Q: The target is a CENP-V/GFA domain-containing protein from Dothideales: MAKGSCLCGDVKFEYQGEPAAKAACHCLPCRKTSGTTNSYNLMIPTDKYKILSGSLRTFTRKGDSGKDVTYNYCQNCPTVLFVQVEAMPGINIVKMGTLDDEDAYEGLGKPGMEIYTKNRPSWCDPIPGAKQKESS
The starting binder is a nanobody, numbered sequentially along its chain: QVQLQESGGGLVQPGGSLRLSCAASGTDDPIDLMGWYRQAPGKERELVASISSGGITYYAESVEGRFTISRDNVKNTLYLQMNSLKPEDTAMYYCRDFIDMSWGQGTQVTVSS

Computed backbone of the complex, before any changes:
């Protein structure tokens, strides 16, 4: 079981079990929402993920496939907690940085995959051993 | 690009069993995350079960205890053993590579007397 929260602490969540997969995404929307070169994502089955408290807002856009991408973020602060993609039903894409355990990154280990690597800057190295996809 | 081919569907009586298979080709590496979705007439596709290359499994509540997902990483083949089948399990079953976002063509499972 892992627990996380937004920046202001209003939204609290937990998920059960281990992530089904972990990926880094270099797409432009991920750069905009994270404020850096990419986002680190945990694929969590929706029914294993639970909001414990707080209020979320949503923002929906069309992804490259023409299907909806819905961001779930805190009503009070700028934190995006998870994303749901219509093209991948039943999965919450949880933002790794919202986990509360300061050792969570070490315990989870590196992502097994990077996507949209065509956008990765030349000064950023690939994650060692991760599969590389130029787009999604 | 990964290509997925499902097989093993059919007509079965309530309480019966079926075993679905999905052969993946177009890649030499084990697929990181694979799973089964199903779509009943007039309904959205729903996630039934998934399994990572390391063996981490997920089951939807509606099938837990009755279905077992497994995989052969050498053959890149995904299996779904379905026991104690109910009419509610009637659907087209699709294999999925979650990372490549690929779908198979589906295999029909029909549970009726």
């Amino acid at each position: 079981m892992a627990k996380g929260s937004c920046l202001c602490g209003d939204v609290k969540f937990e998920y059960q079990g281990e992530p089904a997969a972990k990926a880094a995404c270099h797409c432009l929307p991920c750069r905009k929402t994270s404020g850096t070169t990419n986002s680190y994502n945990l694929m969590i089955p929706t029914d294993k993920y639970k909001i414990l408290s707080g209020s979320l807002r949503t923002f929906t856009r069309k992804g490259d496939s023409g299907k909806d991408v819905t961001y779930n973020y805190c009503q009070n602060c700028p934190t995006v907690l998870f994303v749901q993609v219509e093209a991948m039903p039943g999965i919450n894409i949880v933002k790794m940085g919202t986990l509360d355990d300061e050792d969570a990154y070490e315990g989870l280990g590196k992502p097994g995959m990077e996507i949209y690597t065509k956008n990765r800057p030349s000064w950023c190295d690939p994650i060692p051993g991760a599969k590389q996809k130029e787009s999604s | 690009q990964v290509q997925l081919q499902e097989s093993g569907g059919g007509l079965v009586q309530p309480g019966g069993s079926l075993r679905l298979s999905c052969a993946a080709s177009g890649t030499d590496d084990p697929i990181d995350l694979m799973g089964w979705y199903r779509q009943a007439p007039g309904k959205e596709r729903e996630l039934v079960a998934s399994i990572s290359s390391g063996g981490i499994t997920y089951y939807a509540e509606s099938v837990e205890g009755r279905f077992t997902i497994s995989r052969d990483n050498v053959k890149n083949t995904l299996y779904l053993q379905m026991n104690s089948l109910k009419p509610e399990d009637t659907a087209m079953y699709y294999c999925r590579d979650f990372i490549d976002m690929s779908w198979g063509q589906g295999t029909q499972v029909t549970v009726s007397s």
How does it sit?

A: Its Leu33, Phe98, Ile99 and Met101 cover a nonpolar patch formed by target Ala20, Ala21, Met43, Ala87, Met88, Ile91 and Met113. CDR1 and CDR3 reach target Lys131 and Lys133 respectively, while framework Tyr37 hydrogen-bonds to the backbone of target Pro89. Every structure here, like every gain, loss or neutral effect, is a computational estimate rather than a measurement.

Q: The first trial is Leu33Ser/Phe98Tyr. Leu33 rests on target Ala20 and Ala21, and Phe98 on target Met88 and Ile91. What happens?

A: The pair is predicted to destabilize the complex greatly. No reliable pose emerges; added polarity on a nonpolar surface may be responsible, but neither substitution can be singled out.

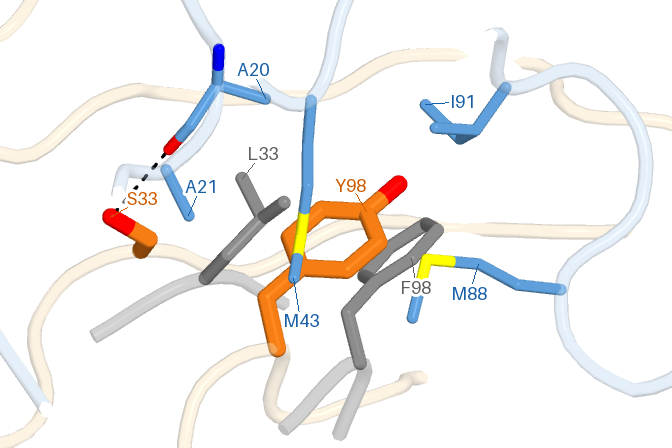
Leu33Ser/Phe98Tyr with target Ala20, Ala21, Met88 and Ile91, showing old side chains in gray, new ones in orange and target residues in blue. These views use one predicted model apiece and draw its polar contacts as dashes; the description keeps to bonds found in a majority of the models.

Q: What about Ile99Lys, where isoleucine touches target Met43 and Met113?

A: Strong destabilization is predicted, again without a trustworthy pose. The methionines probably make poor neighbors for a charge.

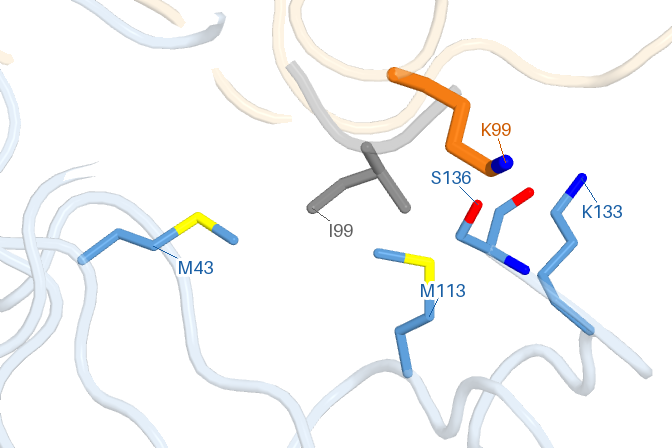
Ile99Lys with target Met43 and Met113.

Q: And Leu33Tyr, over the target's two alanines?

A: Predicted stability is about unchanged, so leucine stays. Tyrosine keeps both contacts and adds target Met43 and Ile91, suggesting room for a ring but little reward.

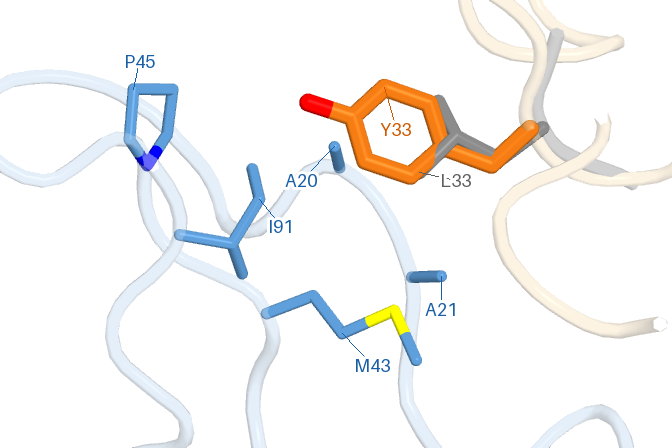
Leu33Tyr with target Ala20, Ala21, Met43 and Ile91.

Q: Binder Asp32 only grazes target Ala21 and Lys131. What does Asp32Glu do?

A: It is predicted to stabilize the complex and becomes the template, the design on which further substitutions are made. Glutamate forms a salt bridge with target Lys131 and meets Met113, probably thanks to its extra methylene, although binder Ile99 loses target Met43.

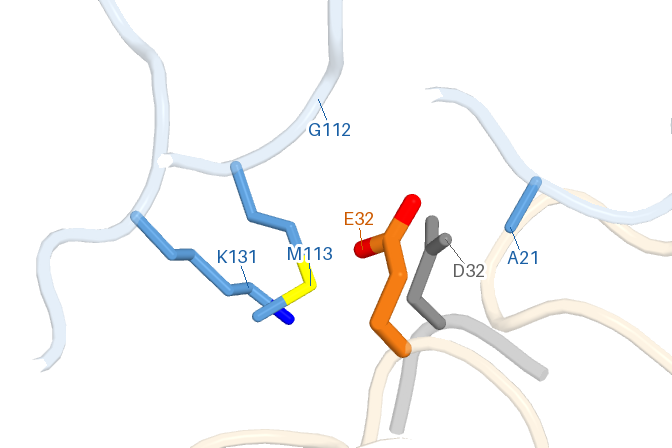
Asp32Glu with target Ala21, Met113 and Lys131.

Q: What about Asp29Glu, where aspartate currently has no lasting target contact?

A: The predicted effect is neutral, and the template stands. Glutamate merely brushes target Lys131, apparently too lightly to matter.

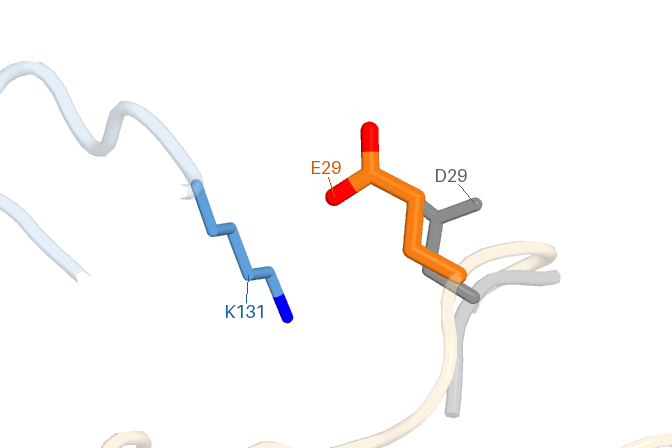
Asp29Glu with target Lys131.

Q: Binder Met101 lies against target Ala87 and Met88. How does Met101Lys fare?

A: It is predicted to destabilize the complex. Binder Ile99 regains target Met43, but the lysine only skims target Ala87 and Ser136, so lost packing or the positive charge may be the cost.

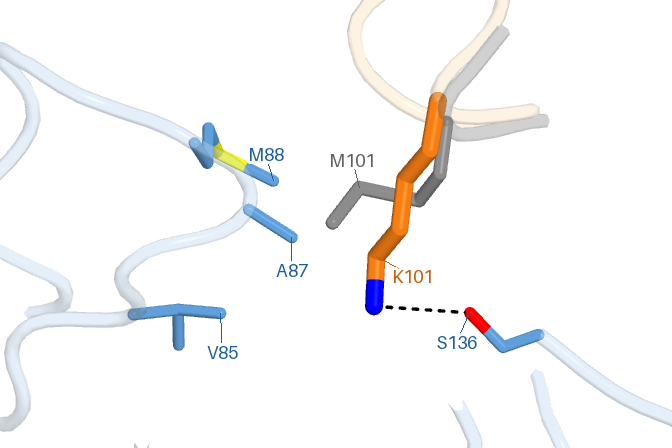
Met101Lys with target Ala87, Met88 and Ser136.

Q: And Glu32Pro, replacing the glutamate that engages target Met113 and Lys131?

A: The prediction is a less stable complex. Proline touches target Lys131 but cannot pair with its charge and misses Met113, which likely explains the decline.

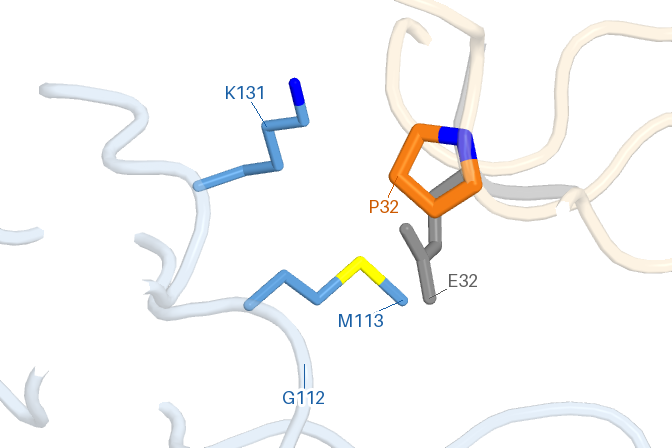
Glu32Pro with target Met113 and Lys131.

Q: In Met34Leu/Phe98Ile, the methionine has no persistent target contact, while the phenylalanine touches target Met88 and Ile91. What follows?

A: Together they are predicted to stabilize the complex, and both enter the template. Leu34 stays out of the interface, Ile98 keeps only target Met88, and binder Glu32 gains target Gly112. These contacts do not clearly explain the gain or show which substitution supplies it.

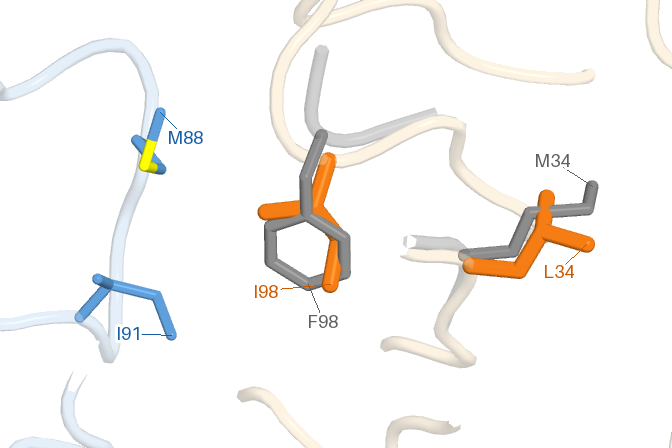
Met34Leu/Phe98Ile with target Met88 and Ile91.

Q: Next is Asp29Glu/Ile56Val. Asp29 now grazes target Lys131, and Ile56 leans on target Glu18. What results?

A: Stability is predicted to hold roughly level, and neither is kept. Both contacts persist, so the exact length of these side chains seems unimportant.

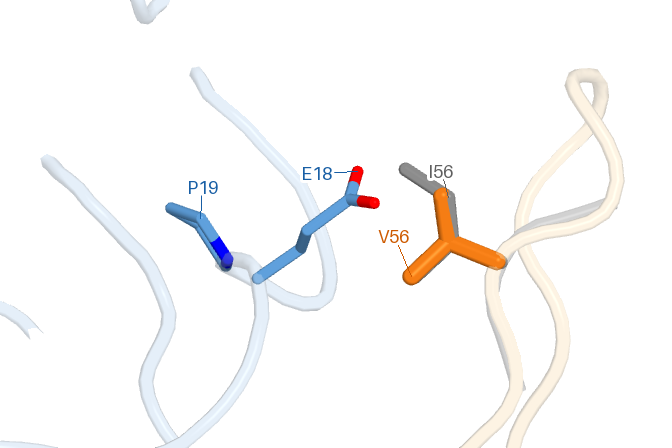
Ile56Val with target Glu18 and Pro19.

Q: What about Tyr58Asp/Met101Tyr? Tyr58 lies across target Pro45, Asp47 and Lys48, hydrogen-bonding to Asp47; Met101 touches target Ala87 and Met88.

A: This trial is predicted to destabilize the complex severely. Asp58 forms a salt bridge with target Lys48 but sits near the negative Asp47, while Tyr101 keeps methionine's partners and adds target Ser136. Repulsion and the lost ring at 58 are plausible causes, though Tyr101 may contribute.

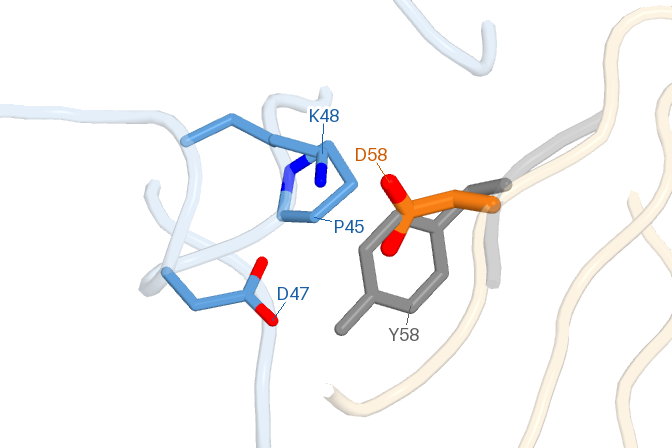
Tyr58Asp with target Pro45, Asp47 and Lys48.

Q: And Tyr58Phe alone, against those same three target residues?

A: Destabilization is predicted. The ring still meets target Pro45 and Lys48 but loses Asp47, suggesting that the hydroxyl's hydrogen bond matters.

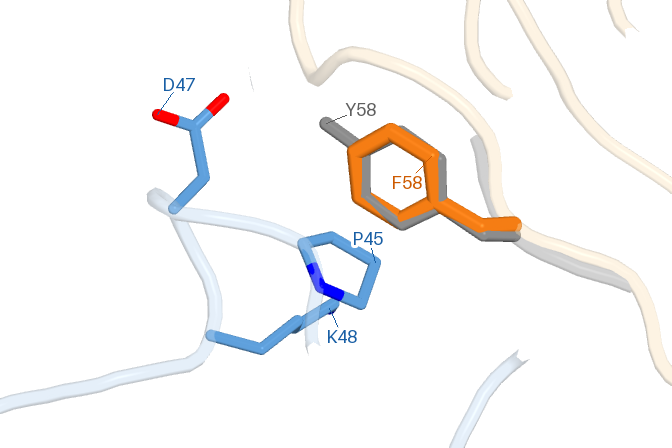
Tyr58Phe with target Pro45, Asp47 and Lys48.

Q: Binder Ser52 scarcely reaches target Ala20, and Arg96 hydrogen-bonds to the backbone of target Ala87. What does Ser52Asn/Arg96Lys do?

A: The pair is predicted to stabilize the complex and joins the template. Asn52 hydrogen-bonds to the backbone of target Ala20, and Lys96 preserves arginine's bond. Binder Trp103 gains target Pro89, while binder Met101 loses target Met88. The new bond may help, but neither substitution is tested alone.

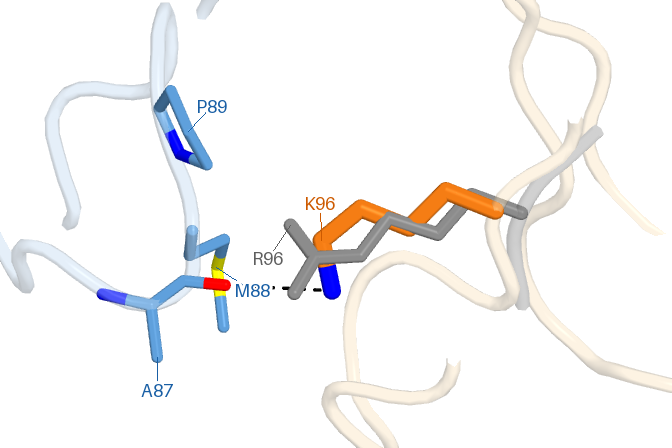
Arg96Lys with target Ala87, Met88 and Pro89.

Q: How about Leu33Glu/Ser53Gly, with leucine on target Ala20 and Ala21 and serine just brushing target Lys131?

A: A large loss of stability is predicted. Glu33 keeps only target Ala21, and Gly53 makes no lasting contact. Despite some new contacts elsewhere, binder Glu32 loses its salt bridge, and Asn52's bond shifts to target Pro19. A charge on the nonpolar patch may unsettle its neighbors, as might glycine's flexibility.

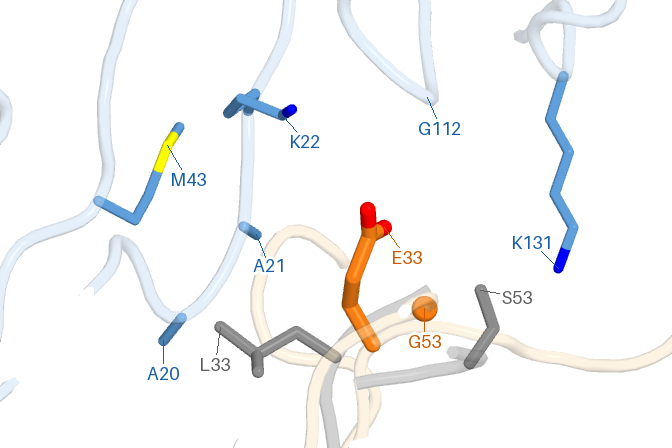
Leu33Glu/Ser53Gly with target Ala20, Ala21 and Lys131.

Q: Glu32Ile/Leu33Ser replaces that same leucine and the glutamate contacting target Gly112, Met113 and Lys131. What happens?

A: It is predicted to destabilize the complex sharply. The nanobody sits differently, with Ile32 on target Ile91 and Ser33 faintly touching target Ala87 and Met88. The original pair probably helps hold CDR1 in place.

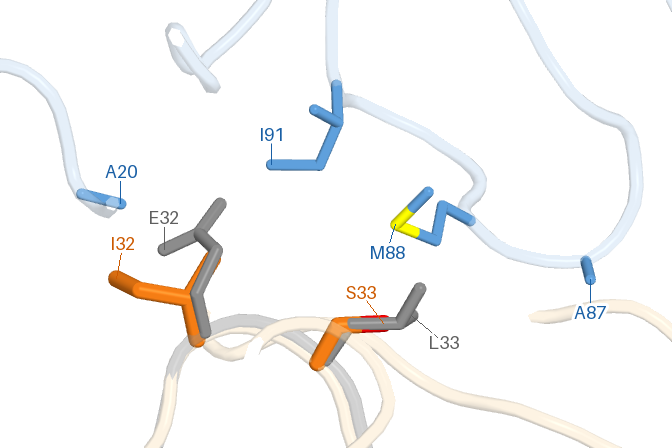
Glu32Ile/Leu33Ser with target Ala87, Met88 and Ile91, the old binder overlaid on the new pose.

Q: And Asn52Leu, where asparagine bonds to the backbone of target Ala20?

A: The complex is predicted to be far less stable. Leucine touches target Ala21, and binder Ile56 loses target Glu18. A hydrocarbon side chain cannot hydrogen-bond, so it may cover the target's backbone without satisfying it.

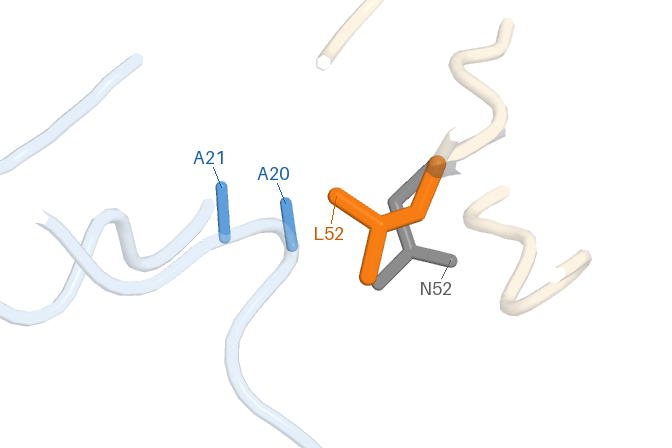
Asn52Leu with target Ala20 and Ala21.

Q: Binder Ile98 touches target Met88, and Asp100 forms a salt bridge with target Lys133. What about Ile98Trp/Asp100Tyr?

A: These are predicted to destabilize the complex greatly. Trp98 adds target Ile91, and Tyr100 hydrogen-bonds to target Lys131 while resting on Lys133. However, the salt bridges from binder positions 32 and 100 disappear, which likely outweighs the added packing.

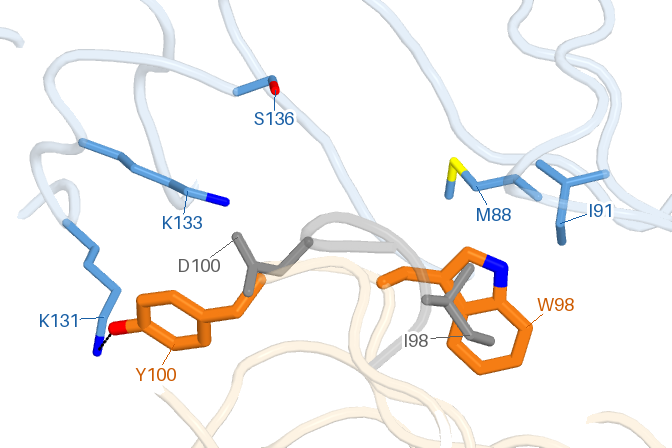
Ile98Trp/Asp100Tyr with target Met88, Ile91, Lys131 and Lys133.

Q: Binder Met101 now rests against target Ser65. What does Met101Glu do?

A: Little change in stability is predicted, so methionine stays. Glutamate hydrogen-bonds to target Ser65 and touches Ala87, apparently an even exchange.

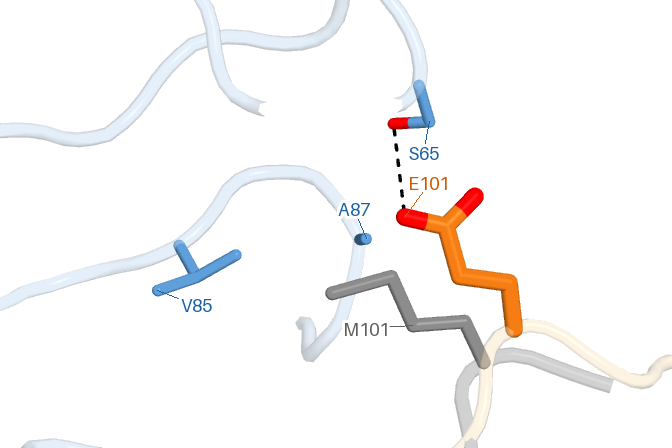
Met101Glu with target Ser65 and Ala87.

Q: Which design comes out best overall?

A: The template carrying Asp32Glu/Met34Leu/Ser52Asn/Arg96Lys/Phe98Ile is predicted to form a far more stable complex than the starting design, with a confidently modelled interface. Its sequence is: QVQLQESGGGLVQPGGSLRLSCAASGTDDPIELLGWYRQAPGKERELVASINSGGITYYAESVEGRFTISRDNVKNTLYLQMNSLKPEDTAMYYCKDIIDMSWGQGTQVTVSS

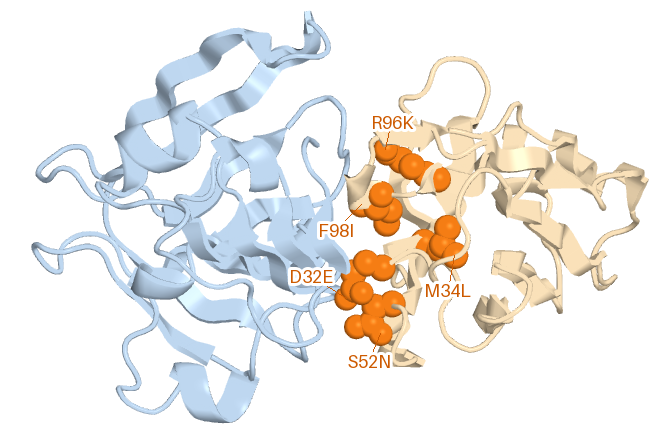
The whole final complex, with the target pale blue, the binder pale orange and side chains that differ from the start as orange spheres.

Q: What does this target want from a binder?

A: The predictions favor nonpolar side chains at binder positions 33, 98 and 99, covering target Ala20, Ala21, Met88, Met43 and Met113, with tyrosine also tolerated at 33. Around them, they favor acidic Glu32 and Asp100 for target Lys131 and Lys133, and Tyr58 with its hydroxyl for target Asp47. Binder Tyr37, Asn52 and Lys96 supply hydrogen bonds to the target's backbone.

Binder positions 29 and 56 accept conservative changes, and 101 accepts glutamate but fares worse with lysine. The predictions disfavor lysine at 99, leucine at 52 and proline at 32, along with combinations that put serine or glutamate at 33, place an acid beside target Asp47, or trade salt bridges for bulk.